# Mutating a nanobody against an Actinomycetes 8-oxo-dGTP diphosphatase

The target, 8-oxo-dGTP diphosphatase from Actinomycetes: MSVVVGAVIVRDGRVLAARRTRPVDLAGQWEFPGGKVEEGENLEEALARELKEELNSTISVMGEVVDGGAPWRISDKHVLRLFLATVVTGEPTAGEDHDQLRWLLPSDLGEVAWLPSDQLALPAVRRAVGSQATH

The starting nanobody, numbered sequentially along the chain: QVQLQESGGGLVQAGGSLRLSCAASGNISGIDIMGWYRQAPGKEREFVAGIPGVTTIYADSVKGRFTISRDNAKNTVYLQMNSLKPEDTAVYYCAAFEFSKRSLYWGQGTQVTVSS

Predicted complex (target, then binder):
Amino acid sequence: MSVVVGAVIVRDGRVLAARRTRPVDLAGQWEFPGGKVEEGENLEEALARELKEELNSTISVMGEVVDGGAPWRISDKHVLRLFLATVVTGEPTAGEDHDQLRWLLPSDLGEVAWLPSDQLALPAVRRAVGSQATH
Amino acid sequence: QVQLQESGGGLVQAGGSLRLSCAASGNISGIDIMGWYRQAPGKEREFVAGIPGVTTIYADSVKGRFTISRDNAKNTVYLQMNSLKPEDTAVYYCAAFEFSKRSLYWGQGTQVTVSS
Repeated sequence: MSVVVGAVIVRDGRVLAARRTRPVDLAGQWEFPGGKVEEGENLEEALARELKEELNSTISVMGEVVDGGAPWRISDKHVLRLFLATVVTGEPTAGEDHDQLRWLLPSDLGEVAWLPSDQLALPAVRRAVGSQATH
Repeated sequence: QVQLQESGGGLVQAGGSLRLSCAASGNISGIDIMGWYRQAPGKEREFVAGIPGVTTIYADSVKGRFTISRDNAKNTVYLQMNSLKPEDTAVYYCAAFEFSKRSLYWGQGTQVTVSS
């Protein structure tokens, strides 16, 4: 089972969304930053590596976002796992794969067009971020 | 190389129904998710409905009115749109997503116009 990890980065009650600019077929679609888990990595290591690469930032993981106690099985061979996180160092900036970042309230997540796999997770993300009761 | 062909759009009065179809062809064995997005004039494209595996998901604005379904034998996804409103007027795009390659394929779109 191949795992892709993504970060639900929260700051001041808002979630960070990143707009893809490449490859061309993904341009204009939004995602939670992350990527595939590499050999020899645990999930937090993979997430930390991806966020340093993509956003030039370090994060602290606060817990996993799940739907009914489970991650999202995308196919027979692929699962998406999402983790609540906060920024520890660095201000997130768009790297080579993204051209825009937005901090969205949970109620506003529908304002952007998420990649289809990330769309699946939005209800659970809204619940997880809303329950933090932060501002 | 995936081709998506939408059909079923048109003009309908408010309160009416339409059924959109999206047939997928080409190298489709890796497609994990199919769904619908729409774009109204002067607005950004927005998510409408998706069917990852056997699960269905909907935008809040269409819940209870639209139903997405899939015929795997025909590699076709349907969007049944009931109780249509003028604000549903948009070009509707079929999308197919191959998660492992992070490849996203779009149809050419089909116009839906809901008159008051």

Every structure and outcome here was computed, so the verdicts reflect predictions about the interface and no measured affinity.

## The binder's loops around target P116

Design 1 was F99P/R102M/L104M, all in CDR3. F99 had rested against target V4, I74, H78 and S117, while R102 formed a salt bridge with target E31 near the like-charged R20. L104 had touched target L26, Q29 and P116, its backbone hydrogen-bonded to D25. By the model, the variant was far less likely to bind than the start, which remained the incumbent, or best design so far. No reliable pose emerged, and the lost ring, lost charge or proline's constrained backbone could each have contributed.

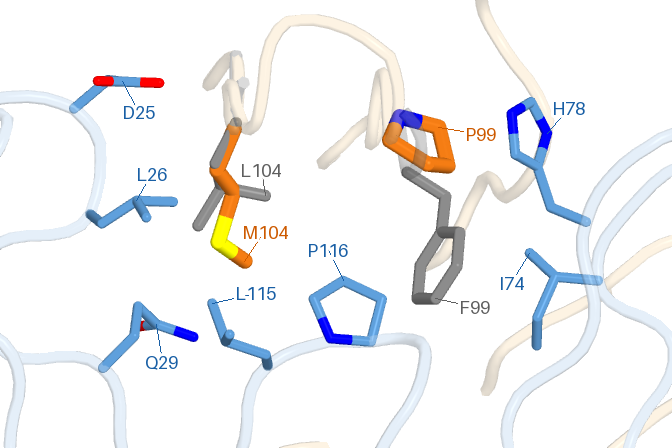
F99P and L104M laid onto the earlier pose near target D25, Q29, I74, H78 and P116, with old side chains gray, new ones orange and target residues blue. Throughout, dashed lines are the polar contacts of just the one model drawn; the discussion ignores those that don't recur across predictions.

Design 2 made I33A in CDR1, where isoleucine had leaned on target P116 and S117. Predicted binding became much less likely, and the model could not place the nanobody with confidence. Alanine probably removed nonpolar bulk needed to cover this patch.

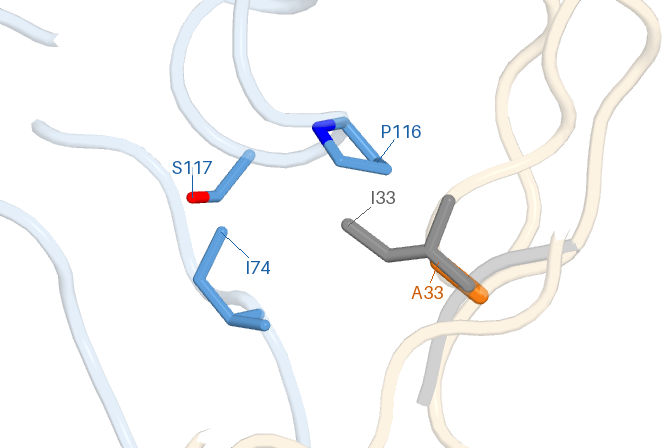
I33A laid onto the earlier pose beside target I74, P116 and S117.

Design 3 combined P52Y/L104Q. P52, in CDR2, had touched target L120, and L104 lay among target L26, Q29 and P116. The model judged this pair far less likely to bind and found no convincing arrangement. Tyrosine may have been too bulky, or glutamine too polar for leucine's site.

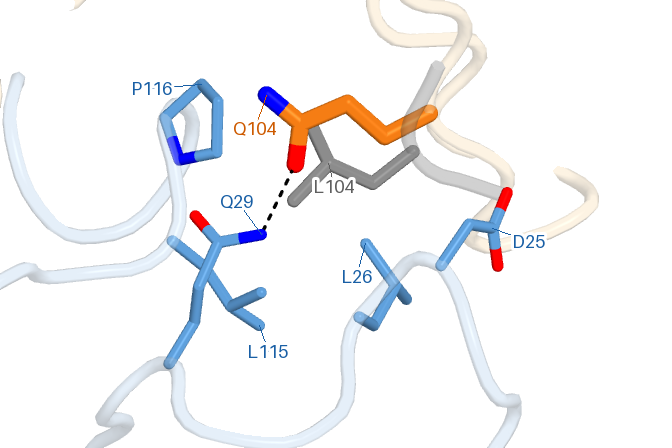
L104Q with target D25, L26, Q29, L115 and P116.

Design 4 tried L104Y alone, at that same site against target L26, Q29 and P116. The modelled chance of binding fell sharply. There was no dependable pose to inspect, but a rigid aromatic ring plausibly fitted the space poorly.

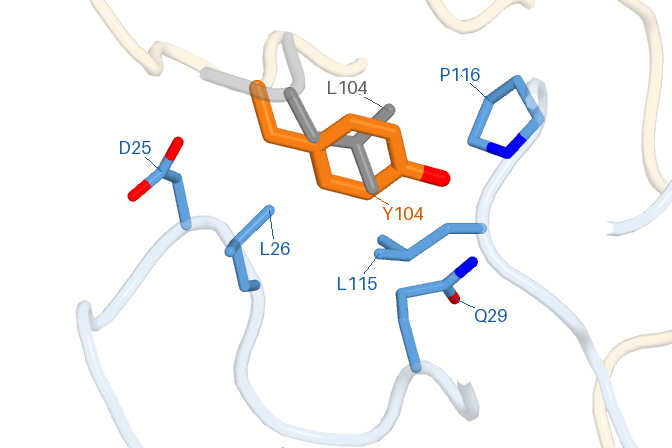
L104Y overlaid on the earlier pose among target D25, L26, Q29, L115 and P116.

Design 5 was I57Y/F97V/F99N. I57 in CDR2 had contacted target Q119 and L120, F97 in CDR3 had covered target P116 and S117, and F99 sat by target V4, I74, H78 and S117. It came out much less likely to bind, with no trustworthy complex predicted. Removing both phenylalanines probably cost hydrophobic burial, though the larger residue at 57 could also have mattered.

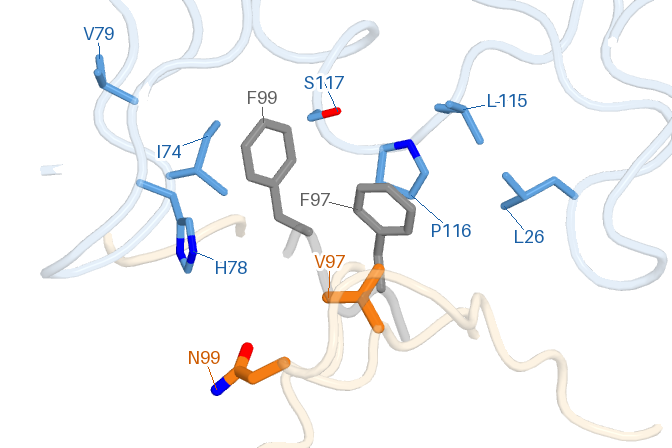
F99N and F97V laid onto the earlier pose near target I74, H78, L115, P116 and S117.

## CDR3 beside target R20 and D25

Design 6 paired T55D/R102K. T55 in CDR2 had no consistent partner, whereas R102 held the salt bridge to target E31. By the model, the variant was about as likely to bind as the incumbent and was not kept. K102 gave up the bridge and lay against target P23 and L26, still near R20. Binder D32 moved from target I74 to S75, close to the like-charged D76, binder F99 also reached target S75, and framework Y37 lost target A113 and W114. The bridge thus seemed dispensable here, perhaps because other contacts compensated.

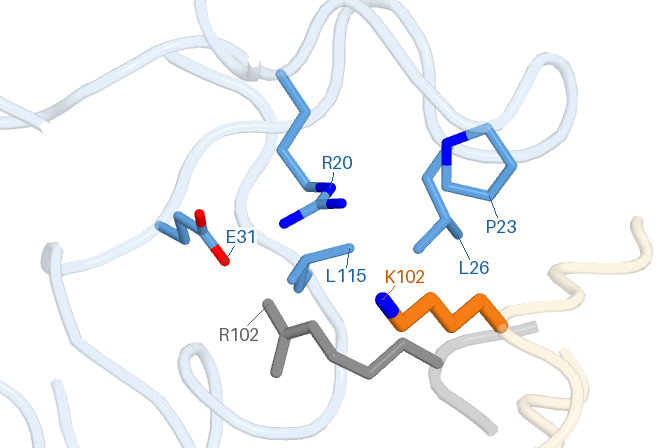
R102K with target R20, P23, L26, E31 and L115.

Design 7 introduced S103H at a CDR3 serine that only grazed target D25. The model rated it more likely to bind, and it became the incumbent. Histidine also just brushed target D25, so its contacts did not explain the gain.

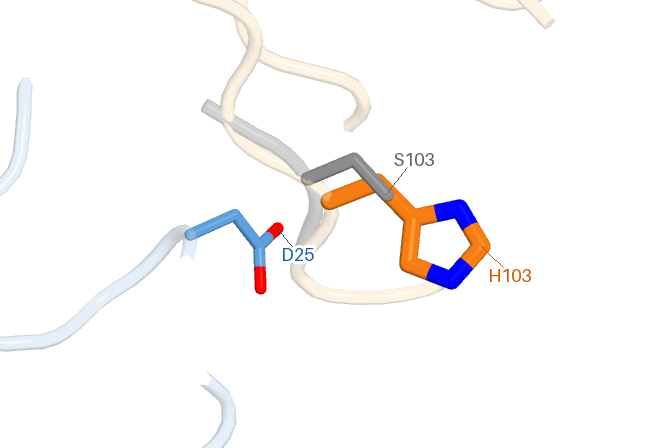
S103H next to target D25.

## Contacts with target I74, L120 and Q29

Design 8 added I33L/S100I. In the new incumbent, I33 touched target I74, P116 and S117. S100, in CDR3, lay against and hydrogen-bonded to target H78, with its backbone bonded to target K36. Binding was far less likely in the prediction, which gave no secure pose. Leucine's different branching may have spoiled the fit, or isoleucine at 100 may have crowded the site while removing serine's hydroxyl.

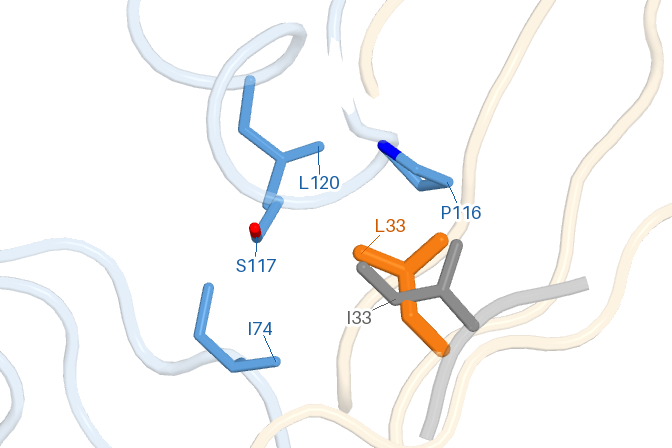
I33L with target I74, P116, S117 and L120.

Design 9 made P52N/L104M, replacing the proline on target L120 and the leucine on target L26, Q29 and P116. This variant was more likely to bind, by the model, and both mutations were carried forward with H103. N52 hydrogen-bonded to the backbone of target I74. M104 kept its backbone bond to target D25 and its contact with Q29 and P116, but now leaned on D25 instead of L26. Framework Y37 and R45 also gained contacts with target Q29.

Asparagine can donate a hydrogen bond where proline cannot, and flexible methionine may have fitted where tyrosine did not. Neither mutation was tested alone, but L104M's presence in design 1 showed that a losing combination can contain a usable change.

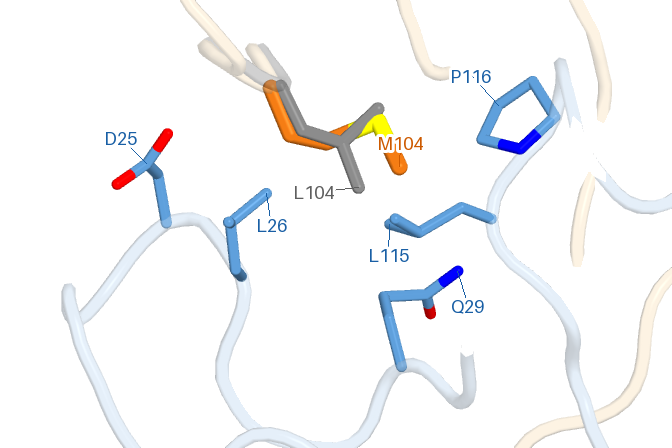
L104M among target D25, L26, Q29, L115 and P116.

## The surface from target E31 to H78

Design 10 was D32Q/R102N. D32 in CDR1 had touched target I74 and hydrogen-bonded to S75, while R102 paired with target E31. The predicted likelihood of binding dropped steeply. The nanobody shifted, leaving Q32 without a stable partner and N102 against target L43, and binder Y37 lost target Q29 and A113. One or both of the original charged residues may have helped orient the binder.

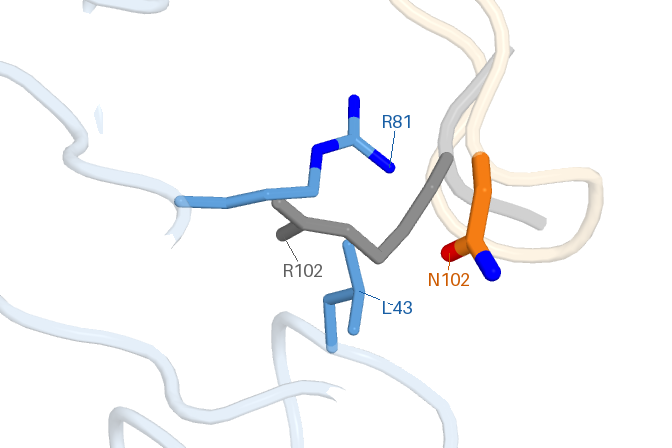
R102N near target L43 and R81, with the old binder laid onto the new pose.

Design 11 made only F99Y, adding a hydroxyl to a ring now surrounded by target V4, I74, H78, V79, L80 and S117. The model found it much less likely to bind. Y99 retained target V4, I74 and H78 but lost the rest. Despite some new contacts elsewhere, binder Y37 no longer rested on target Q29 and P116, nor binder F97 on target L115. This largely nonpolar pocket probably could not accommodate a hydroxyl, which needs both room and a hydrogen-bond partner.

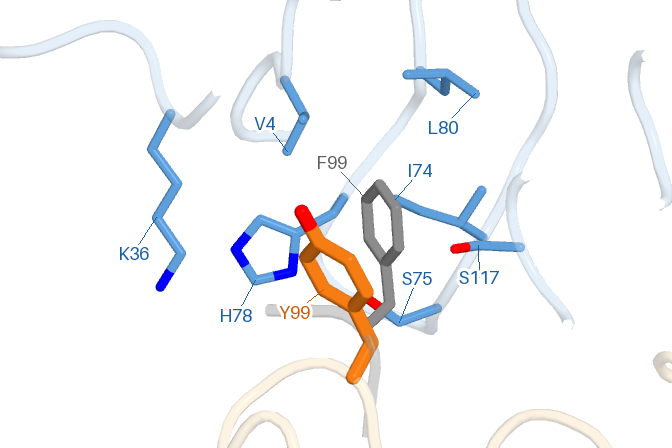
F99Y with target V4, K36, I74, S75, H78, L80 and S117.

## CDR2 along the target's Q119 and L120 helix

Design 12 combined T55F/I57L. T55 had only skimmed target L120, and I57 lay on target Q119 and L120. The modelled chance of binding was essentially unchanged, so the incumbent stayed. F55 settled against target L120, and L57 kept isoleucine's partners. Extra hydrophobic contact here apparently offered little, unless the two changes offset each other.

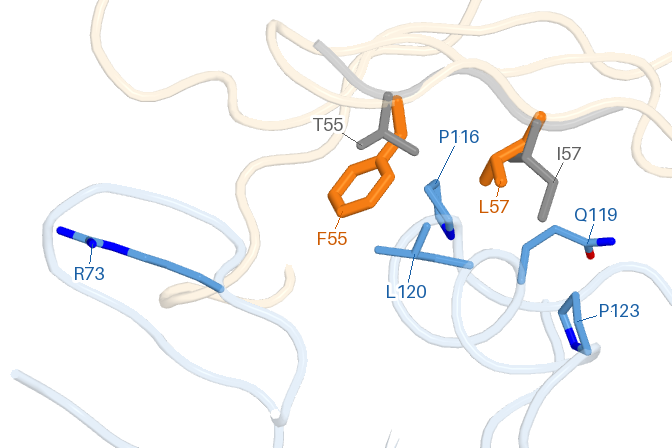
I57L and T55F near target R73, P116, Q119, L120 and P123.

Design 13 was V54D/I57V/K101R. Neither V54 in CDR2 nor K101 in CDR3 had a lasting target contact, while I57 touched target Q119 and L120. The model made this one more likely to bind, and it took over as incumbent. V57 kept the same partners, and D54 and R101 still had no steady ones. The contacts gave no explanation, and no single mutation could be credited.

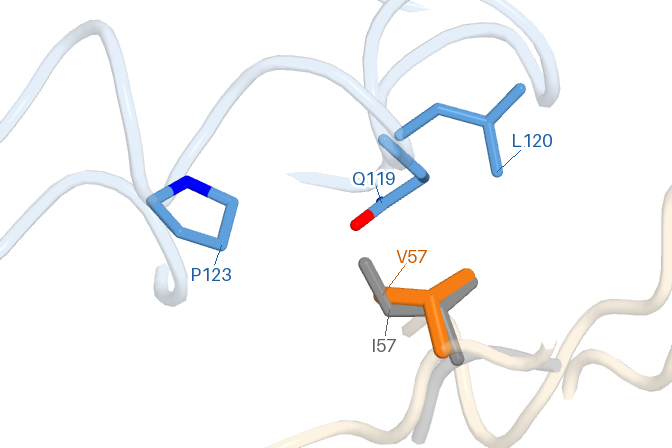
I57V beside target Q119, L120 and P123.

## CDR1 and CDR3 across target I74 and E31

Design 14 tried I33V/S100G/R102T. I33 had covered target I74, P116 and S117, S100 had met target K36 and H78, and R102 had bridged to target E31. By the model, binding was far less likely, and the pose was unresolved. Shrinking all three side chains probably removed useful contact, and glycine may have loosened CDR3.

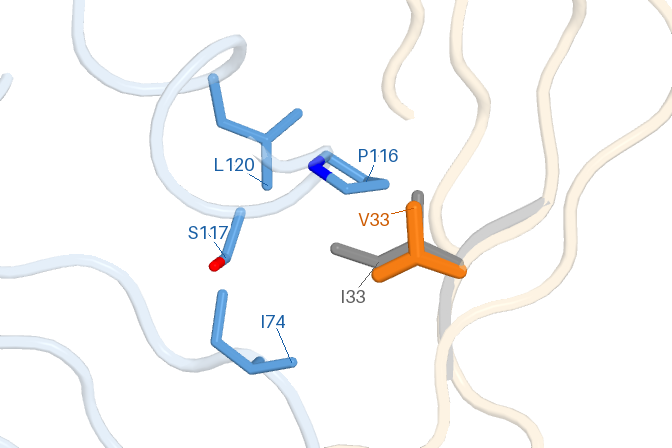
I33V laid onto the earlier pose with target I74, P116, S117 and L120.

Design 15 made I33W/N52S/F99W. I33 and F99 both touched target I74 and S117, while N52 bonded to the target's I74 backbone and touched L120. This too was predicted to be much less likely to bind, without a credible complex. The tryptophans may have overfilled their sites, and serine may have been too short to keep the hydrogen bond.

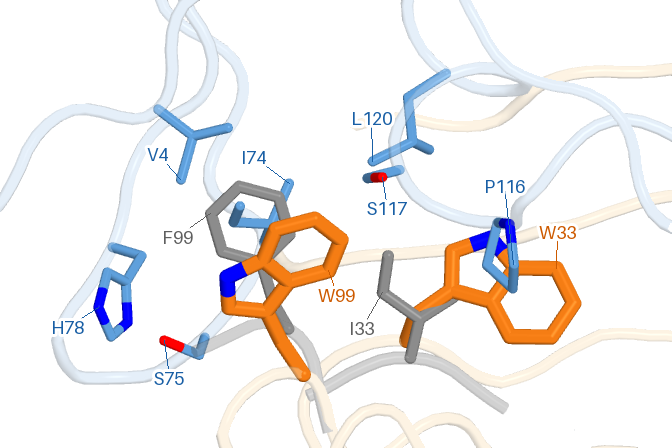
F99W and I33W near target V4, I74, H78, P116, S117 and L120.

Design 16 paired D32E/R102W, changing the aspartate on target I74 and the arginine between target R20 and E31. The model put its chance of binding far below the incumbent's. Yet E32 reached target R73, I74 and S75, W102 spread over target R20, P23, L26 and L115, and other loop contacts appeared. These gains seemingly did not make up for what went: the positive charge and salt bridge at 102, and binder Y37's hold on target Q29 and A113.

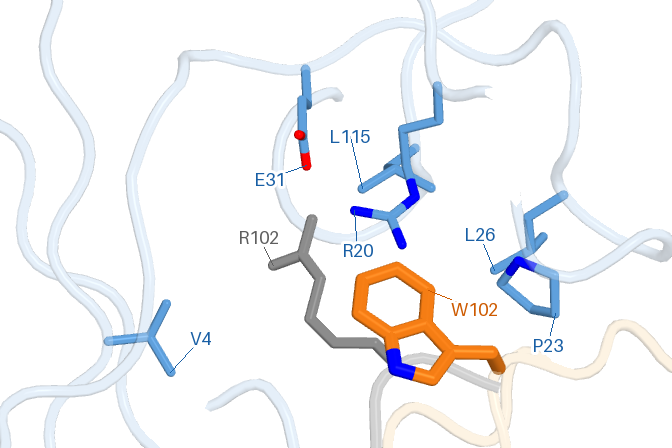
R102W with target V4, R20, P23, L26, E31 and L115.

## The whole interface

Design 13 was the best overall, carrying P52N/V54D/I57V/K101R/S103H/L104M. By the model, it was far more likely to bind than the start, and its interface was confidently predicted.

Its sequence: QVQLQESGGGLVQAGGSLRLSCAASGNISGIDIMGWYRQAPGKEREFVAGINGDTTVYADSVKGRFTISRDNAKNTVYLQMNSLKPEDTAVYYCAAFEFSRRHMYWGQGTQVTVSS

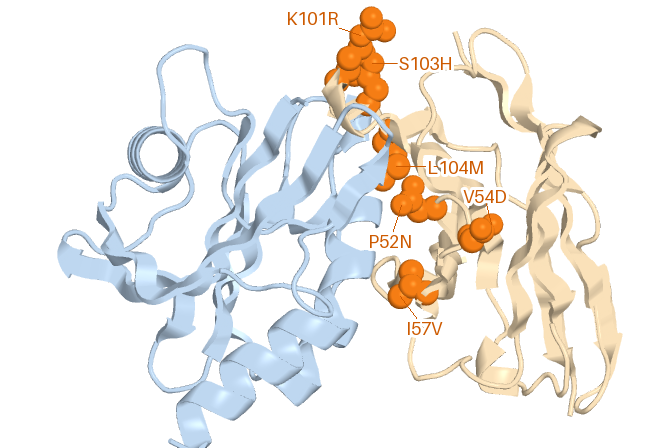
The final complex, with the target pale blue, the binder pale orange and side chains that differ from the start as orange spheres.

The predictions favored a closely fitted hydrophobic core, with binder F99 in the pocket around target V4, I74 and L80, and binder I33, F97 and M104 around target P116. Single mutations gave the firmest warnings: avoid alanine at 33 and tyrosine at 99 or 104. Isoleucine suited 33, phenylalanine suited 99, and a nonaromatic hydrophobe, leucine or methionine, suited 104. Every design altering 33 or 99 fared far worse, although most carried other changes, as did the only test of 97.

Around that core, the favored design had N52 bonding to the target backbone, a small serine at 100 and, for unclear reasons, histidine at 103. Position 57 accepted isoleucine, leucine or valine. A positive residue at 102 looked safest, though neutral replacements were never tested alone. The framework took part too, with Y37, R45 and W106 gathered at target Q29 and E44 paired with target R19. Overall, the predictions favored preserving this fit over adding bulky side chains for extra contact.